Antibody variants against a regulator of ribonuclease activity B domain-containing protein

The target is a regulator of ribonuclease activity B domain-containing protein, with this sequence: MDLEDTRNLFANLRENTDWDINGPLLWGYFFVHSSAEPLQALADHLQAQGYSFVELFEQEPEEGGAPFHVLHVERVEIHDEASLDRRNQAFAALAAEKGVEDYDGMDVGPAPALQ

The starting antibody Fv, numbered sequentially along its heavy (H:) and light (L:) chains, is: VH: EVQLVESGGGLVQPGGSLRLSCAASGFTFSDYYMNWVRQAPGKGLEWVGEIKTEWNGDTTHYAESVKGRFTISRDDSKNSLYLQMNSLKTEDTAVYYCARTTHIYEKGHVTILFDDPWGQGTTVTVSS VL: DIVMTQTPLSLSVTPGQPASISCKSSQSLIYRIFQILLNWVLQKPGQSPQRLIYEATNRSSGVPDRFSGSGSGTDFTLKISRVEAEDVGVYYCMQLYYPYTFGQGTKLEIK

Folding the sequences together gives this model.
């Protein structure tokens, strides 16, 4: 993931949502690995850093290929294009440091309503 | 090839207990979240609950109507899902199905599927 | 709990004519920018349910292209462009925030 991907995401947010994209949003981050154990360790690390664990699941590719596992963590944050690009680079480095095959993507949704 | 077979249904009195089983085959059971869904006679579908995988701490979620009375568990060594039903009420009378949750993931996009096939169901009748 | 309201609750349709089913949720089902937590499920007579549509608009494998889903947020529609005899059954919308909930169902019959 590079800065152009981040710019495209923010352009999409501006065009297709009425969210306050300069304010808190629910940001999601995805890591992939061939097995679950390194992802569980990464999840523990990220939870200690204040991320919420959403799920860890197996994906079988639609057209065949080897199954892989996906770690989904999330956090309510404020990002702009630069801060998200920095986060993406930091998470790619973290994946490499923790022996996780890939930091594969991010998504975003509206901030949860306060209860 | 994916098959889910429910069993353990029967007639039980109000206040009684019953344990349902769902036997899975044709997929790696331990990798999938599992669900119970029920359908009262002549009525619509009602989700009962879900159990996640061991990697997710076997976390469970329940419909409000059954919370505190029903417990979902799994035994991955037997490819089996269970529903322990306690303090049964007449409104728990239904056909009970099991079904799995699957994910489609592509580069930060997740689709959650309540996936086919479902089992053919097992009937629970709660009556005096 | 998110309440799912379907209209109509029953339809009687001449073969070859279109059908349309509405589903409204009490809260937005947009979880992520590209993730809408809404499925459509069909239960044919004497059968277990089967998934027709996921994420409001995507047909499951093997579902004919005469079925289409549309909508976002809280308002969703399932359309059948030309109803066939095999389409008889009860159609449910289903939302996938915990706790999962179904609409009441729409029974489709052939006149």
């Amino acid at each position: 993931m590079d800065l152009e991907d981040t710019r495209n995401l923010f352009a999409n947010l501006r065009e297709n949502t009425d969210w306050d994209i300069n304010g808190p949003l629910l940001w999601g981050y995805f890591f992939v690995h061939s097995s679950a154990e390194p992802l569980q360790a990464l999840a523990d690390h990220l939870q200690a850093q204040g991320y919420s664990f959403v799920e860890l699941f197996e994906q079988e590719p639609e057209e065949g290929g080897a199954p892989f596992h996906v770690l989904h963590v999330e956090r309510v944050e404020i990002h702009d294009e630069a801060s998200l690009d920095r986060r993406n680079q930091a998470f790619a480095a973290l994946a490499a440091e923790k022996g996780v095959e890939d930091y594969d993507g991010m998504d975003v949704g509206p901030a949860p309503a306060l209860q | 090839e994916v098959q889910l077979v429910e069993s353990g249904g029967g007639l039980v009195q109000p206040g009684g207990s019953l344990r349902l089983s769902c036997a899975a085959s044709g997929f790696t059971f331990s990798d999938y979240y599992m669900n119970w869904v029920r359908q009262a006679p002549g009525k619509g579908l009602e989700w009962v609950g879900e159990i996640k995988t061991e990697w997710n701490g076997d976390t469970t979620h329940y419909a409000e109507s059954v919370k505190g009375r029903f417990t979902i568990s799994r035994d991955d060594s037997k490819n089996s899902l269970y529903l322990q039903m306690n303090s049964l009420k007449t409104e728990d009378t239904a056909v009970y199905y099991c079904a799995r949750t699957t994910h489609i993931y592509e580069k930060g996009h997740v689709t959650i599927l309540f996936d086919d096939p479902w089992g053919q169901g097992t009937t629970v009748t709660v009556s005096s | 709990d998110i309440v799912m309201t379907q209209t109509p609750l029953s339809l009687s349709v001449t073969p070859g004519q279109p059908a349309s089913i509405s589903c409204k949720s009490s809260q937005s089902l947009i979880y992520r920018i590209f993730q809408i937590l809404l499925n459509w499920v069909l239960q044919k007579p004497g059968q277990s349910p089967q998934r027709l549509i996921y994420e409001a608009t995507n047909r499951s494998s093997g579902v004919p292209d005469r079925f289409s889903g549309s909508g976002s947020g809280t308002d969703f529609t399932l359309k059948i462009s030309r109803v066939e005899a095999e389409d008889v059954g009860v159609y449910y919308c289903m939302q996938l925030y915990y706790p999962y909930t179904f609409g009441q169902g729409t029974k489709l019959e052939i006149k």

All structures and binding effects here are computed rather than measured, and they may be mistaken.

The first step changes H:tyrosine 105 to valine and L:isoleucine 33 to tyrosine. Given this pair, the model expects greatly diminished binding, and the starting design remains the parent sequence. In CDR-H3, H:Tyr105 lies against the target's Phe30, Val32, Phe57, Gln59, Phe68 and Val70 and hydrogen bonds to Asp104 (target residues carry no prefix). Valine keeps only Phe57, Val70 and a backbone hydrogen bond to Gln59. In CDR-L1, L:Ile33 nestles among Asn12, Leu13, Thr17 and Trp19 and pairs its backbone with that of Val108, whereas tyrosine gives all this up and rests on Asp107. Both sites lose hydrophobic contact, so either change could account for the drop.

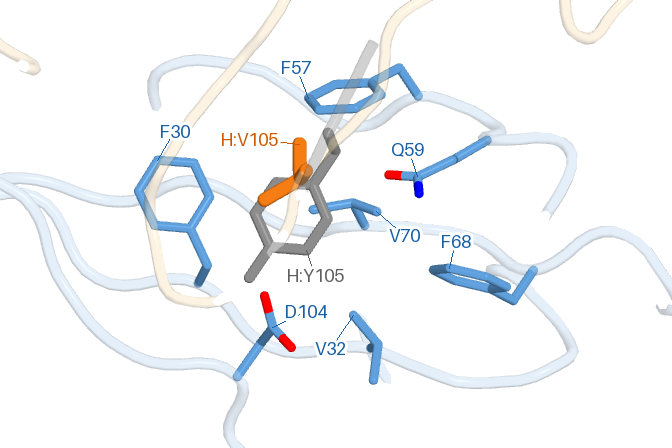
H:tyrosine 105 to valine, with the old side chain in gray, the new one in orange, and target residues including Phe30, Phe57, Val70 and Asp104 in blue. In every panel, a dashed line is a polar contact in that particular model; the description keeps to bonds found in a majority of the models.

The next step changes H:tyrosine 33 to leucine, in CDR-H1. Next to the parent sequence, this variant is predicted to bind about equally well, and it is not carried forward. The tyrosine hydrogen bonds to Glu55, which leucine only grazes, and H:His103 also loses its bond to that glutamate. However, H:Lys52 forms a new salt bridge with Glu55, which may make up the difference.

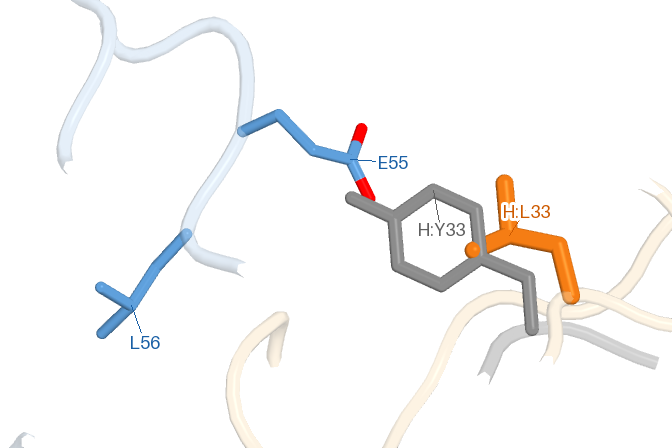
H:tyrosine 33 to leucine, beside the target's Glu55 and Leu56.

In CDR-L1, we change L:phenylalanine 34 to asparagine. The variant's predicted affinity is higher, and it becomes the parent sequence. Phenylalanine leans on Asn12, while asparagine hardly reaches it. Elsewhere, L:Ile33 settles against Val108 and H:Asn56 against Glu55, and L:Arg32 loses a hydrogen bond to His72. The contacts at position 34 do not explain the gain, though a smaller, polar residue may let the loop sit more comfortably.

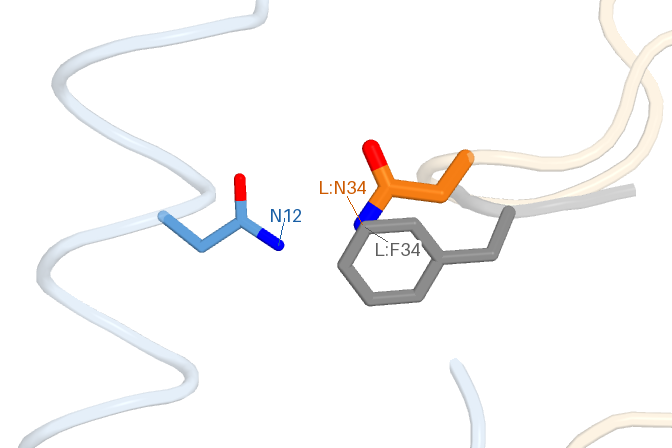
L:phenylalanine 34 to asparagine, beside the target's Asn12.

Given a change of H:tyrosine 105 to leucine, the model expects diminished binding, so tyrosine stays. Leucine still touches Phe30, Val70 and Asp104 and keeps the backbone bond to Gln59, but it loses Phe57, Phe68 and the hydrogen bond to Asp104. The backbone of H:Gly108 picks up a bond to Asp104, while L:Arg32 loses its salt bridge to Asp107. Hydrophobicity alone seems insufficient here: the site probably suits a broad ring that meets the phenylalanines and presents a hydroxyl to the acid.

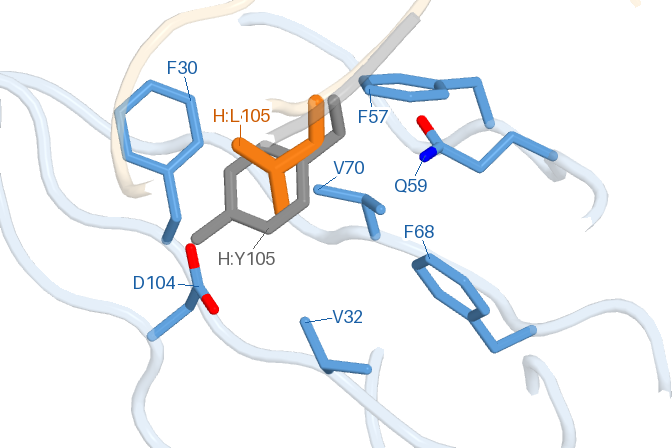
H:tyrosine 105 to leucine, among the target's Phe30, Phe57, Phe68, Val70 and Asp104.

Moving to CDR-H2, we change H:tryptophan 55 to leucine. Next to the parent sequence, the variant binds better in the model, and the change is carried forward along with L:Asn34. Both side chains rest on Ala36 and Leu56, and the only other difference is that H:Tyr105 slips away from Phe68. The contacts offer no clear reason for the improvement. Perhaps this small hydrophobic patch has no use for the extra bulk of an indole.

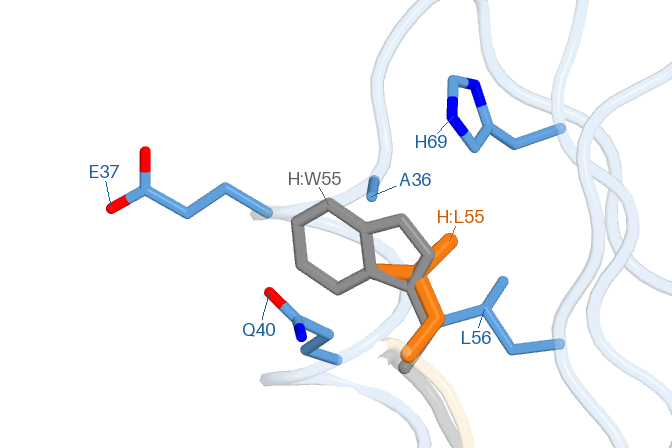
H:tryptophan 55 to leucine, near the target's Ala36, Gln40 and Leu56.

Now we change H:tyrosine 105 to aspartate. Computed affinity is far lower than that of the parent sequence, which is retained. Aspartate keeps Phe57, Val70 and the backbone bond to Gln59, but leaves Phe30 and puts a negative charge beside Asp104, where tyrosine offers a hydrogen bond. L:Ile33 also loses touch with Thr17. Charge repulsion, added to the loss of the ring, probably explains the size of the penalty. Notice that the Gln59 bond survives with valine, leucine and aspartate alike, as a backbone interaction often can.

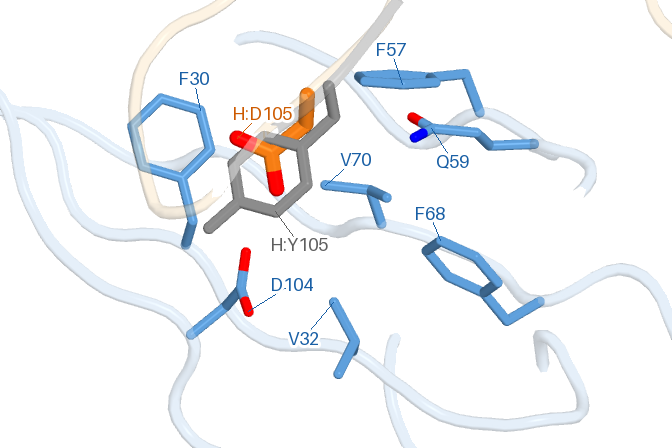
H:tyrosine 105 to aspartate, among the target's Phe30, Phe57, Gln59, Val70 and Asp104.

Given a change of H:histidine 103 to leucine, in the same loop, expected binding is essentially unaltered, and histidine stays. Both residues lie against Glu55 and Phe57, but only histidine hydrogen bonds to the glutamate. Meanwhile, L:Arg32 regains its bond to His72. Either the histidine's bond is worth little, as is common where water competes, or the gain elsewhere offsets it.

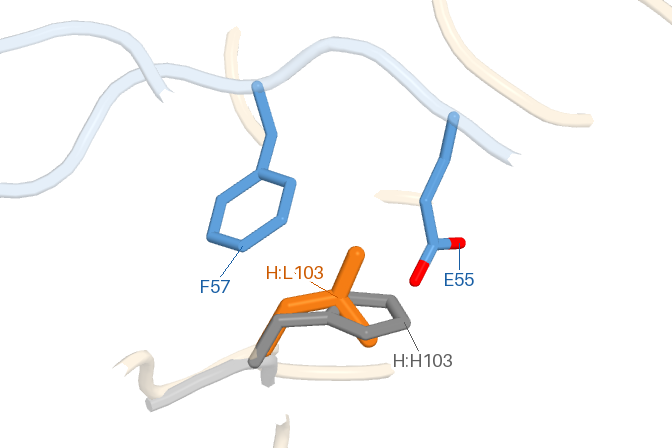
H:histidine 103 to leucine, beside the target's Glu55 and Phe57.

The following step combines H:lysine 107 to isoleucine with L:isoleucine 33 to phenylalanine. Next to the parent sequence, this variant is predicted to bind far worse, and neither change is kept. In CDR-H3, the lysine's salt bridge to Asp104 gives way to simple contact with Phe30 and Asp104. In CDR-L1, phenylalanine holds on to Leu13 and the backbone bond with Val108, but lacks the isoleucine's close fit with Asn12, Thr17, Trp19 and Val108. We cannot separate the lost charge pair from the poorer fit, although this is again a large drop with an aromatic residue in place of L:Ile33.

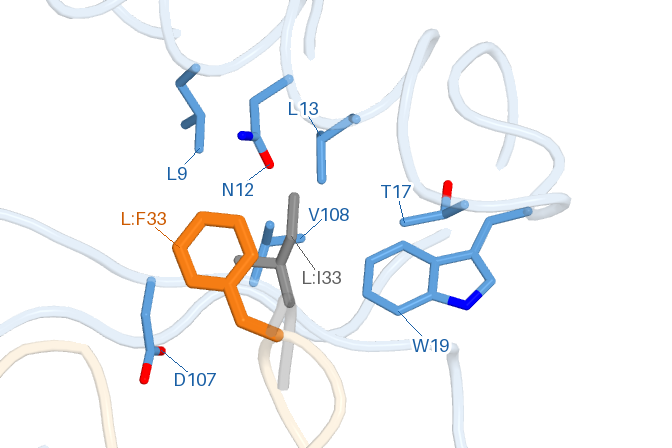
L:isoleucine 33 to phenylalanine, among the target's Asn12, Leu13, Thr17, Trp19 and Val108.

Also in CDR-L1, we change L:isoleucine 30 to threonine. Modelled affinity is about the same as that of the parent sequence, which stands. Either side chain merely brushes Trp19 and Pro110. This position appears to lie on the rim of the interface, where exchanging a nonpolar group for a hydroxyl matters little.

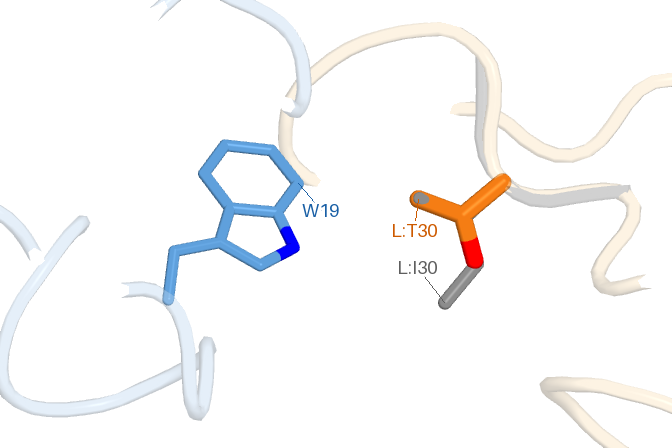
L:isoleucine 30 to threonine, beside the target's Trp19.

Given a change of H:aspartate 31 to glutamine, in CDR-H1, the model expects much the same binding, and the change is set aside. The aspartate sits against Glu58, bringing like charges together. Glutamine keeps the contact and removes the charge. The lack of benefit suggests that this repulsion is weak, perhaps because solvent screens it.

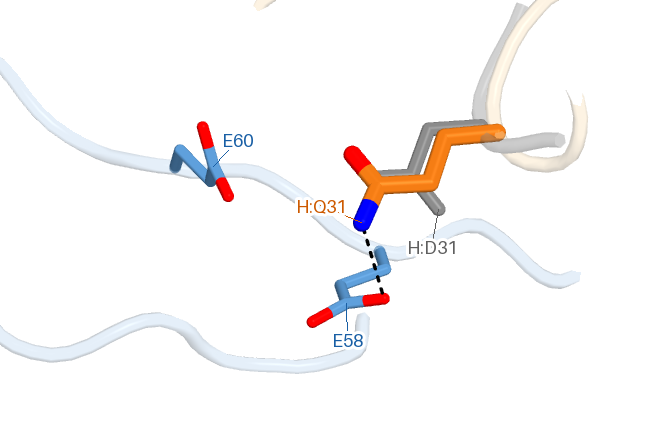
H:aspartate 31 to glutamine, near the target's Glu58 and Glu60.

Another step pairs H:asparagine 56 to tyrosine with H:valine 110 to threonine. Compared with the parent sequence, the variant is computed to bind much worse, so it is dropped. In CDR-H2, tyrosine preserves the asparagine's contacts with Phe53 and Glu55 and its hydrogen bond to the Leu56 backbone, and it adds a bond to Glu55. In CDR-H3, valine sits against Phe30 and Phe57, while threonine, similar in shape but polar, leaves Phe57 and scarcely meets Phe30. That lost hydrophobic contact is a plausible cause, but neither change is tested alone, and the tyrosine's bulk may also carry a cost.

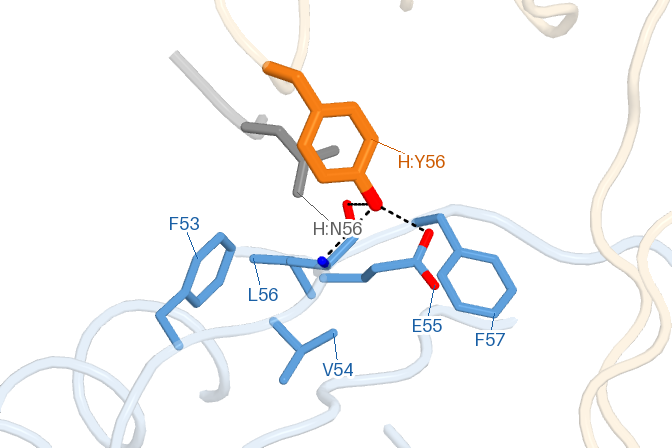
H:asparagine 56 to tyrosine, along the target strand from Phe53 to Phe57.

Within CDR-H2, we change H:leucine 55 to isoleucine and H:asparagine 56 to isoleucine. Predicted affinity is far lower, and the parent sequence is unchanged. Position 55 still meets Ala36 and Leu56. At position 56, isoleucine touches Phe53 and Leu56, but the contact with Glu55 and the hydrogen bond to the Leu56 backbone are gone. The bond from H:Tyr33 to Glu55 and the salt bridge from L:Arg32 to Asp107 also disappear, despite some new CDR-L1 contacts. Covering a backbone polar group without giving it a partner may be costly, though the branching of isoleucine at position 55 could contribute too.

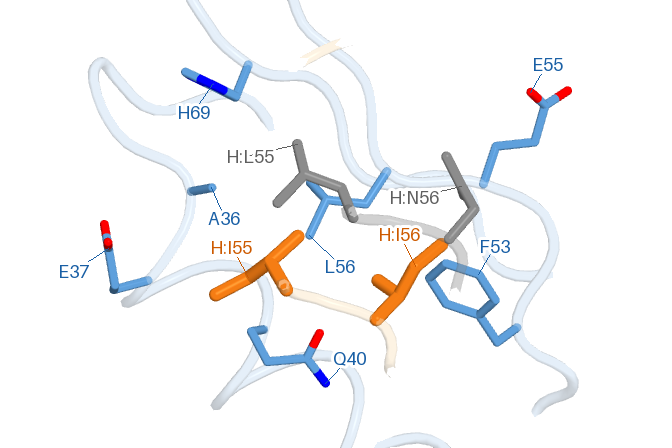
H:leucine 55 to isoleucine and H:asparagine 56 to isoleucine, near the target's Ala36, Phe53, Glu55 and Leu56.

Given L:arginine 32 to serine together with L:leucine 38 to phenylalanine, both in CDR-L1, the model expects improved binding, and this variant becomes the parent sequence. Arginine lies along Leu26, Asp107 and Val108 and forms salt bridges with Glu74 and Asp107, whereas serine simply hydrogen bonds to Asp107. Its neighbors take up the acids: L:Tyr31 bonds to Glu74 and L:Asn34 to Asp107. H:Tyr105 also regains Val32, while L:Ile33 leaves Asn12 and Thr17. Short polar side chains may serve this surface at less cost than a long, flexible arginine that must shed its water. Neither residue at position 38 makes lasting contact with the target, but phenylalanine could reshape the loop, so the credit belongs to the pair.

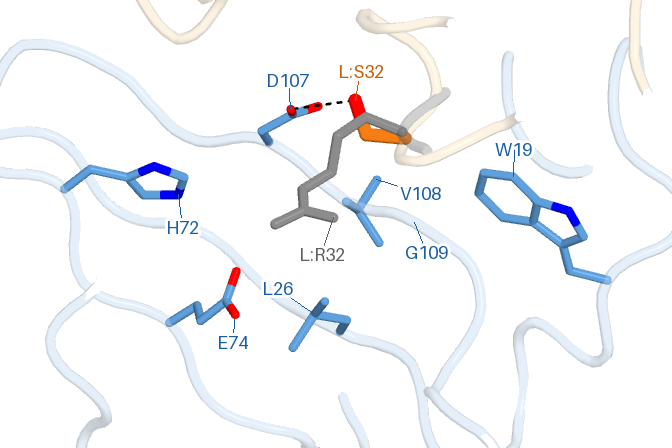
L:arginine 32 to serine, among the target's Leu26, His72, Glu74, Asp107 and Val108.

Next door, we change L:tyrosine 31 to arginine. Beside the parent sequence, this variant is predicted to bind about equally well, and tyrosine stays. The tyrosine rests on Leu26 and hydrogen bonds to Glu74. Arginine exchanges these for a salt bridge to Glu74, and H:His103 loses some contact with Glu55. The new charge pair seems roughly to balance what is given up.

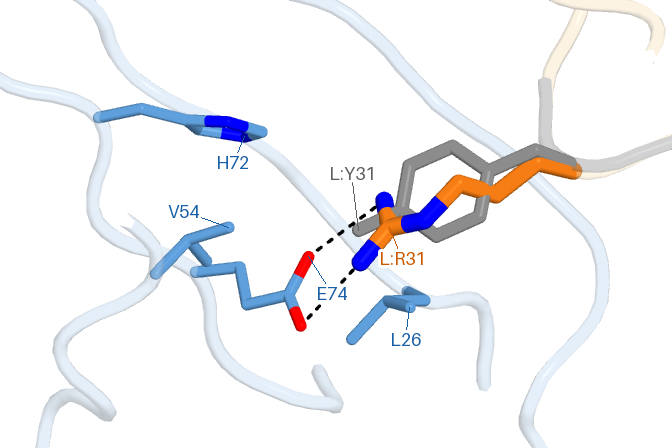
L:tyrosine 31 to arginine, near the target's Leu26, Val54, His72 and Glu74.

The best design overall carries H:tryptophan 55 to leucine, L:arginine 32 to serine, L:phenylalanine 34 to asparagine and L:leucine 38 to phenylalanine. It is predicted to bind far better than the starting design, and its interface is modelled with confidence.

Its sequence is: VH: EVQLVESGGGLVQPGGSLRLSCAASGFTFSDYYMNWVRQAPGKGLEWVGEIKTELNGDTTHYAESVKGRFTISRDDSKNSLYLQMNSLKTEDTAVYYCARTTHIYEKGHVTILFDDPWGQGTTVTVSS VL: DIVMTQTPLSLSVTPGQPASISCKSSQSLIYSINQILFNWVLQKPGQSPQRLIYEATNRSSGVPDRFSGSGSGTDFTLKISRVEAEDVGVYYCMQLYYPYTFGQGTKLEIK

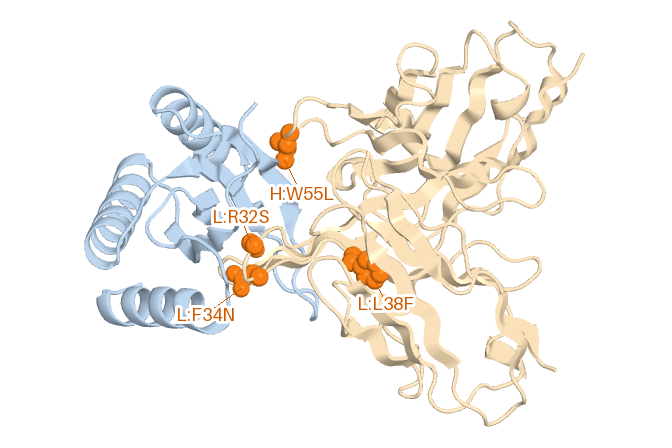
The whole final complex, with the target in pale blue, the binder in pale orange, and the side chains that differ from the start as orange spheres.

Against this target, the predictions favor a binder that covers the hydrophobic strand surface around Phe30, Phe57 and Val70 while satisfying Asp104. The clearest preference is for H:Tyr105, whose ring and hydroxyl do both jobs, and where leucine and especially aspartate are best avoided. Beside it, nonpolar H:Val110 and positive H:Lys107 appear worth keeping. So do aliphatic L:Ile33 against Leu13, Trp19 and Val108, and H:Asn56 with its bond to the Leu56 backbone. The evidence for these four comes only from paired changes, but it argues for caution with polarity at H:110, loss of charge at H:107, aromatic rings at L:33, and bulky or nonpolar residues at H:56.

Around this core, the predictions favor modest side chains: leucine over tryptophan at H:55, asparagine over phenylalanine at L:34, and serine at L:32 facing Asp107, in company with L:Phe38. Positions H:31, H:33, H:103, L:30 and L:31 each tolerate the substitution tried. Although the target's surface is acidic, neither removing a negative charge at H:31 nor adding a positive one at L:31 improves predicted binding, so charge matching alone is a poor guide.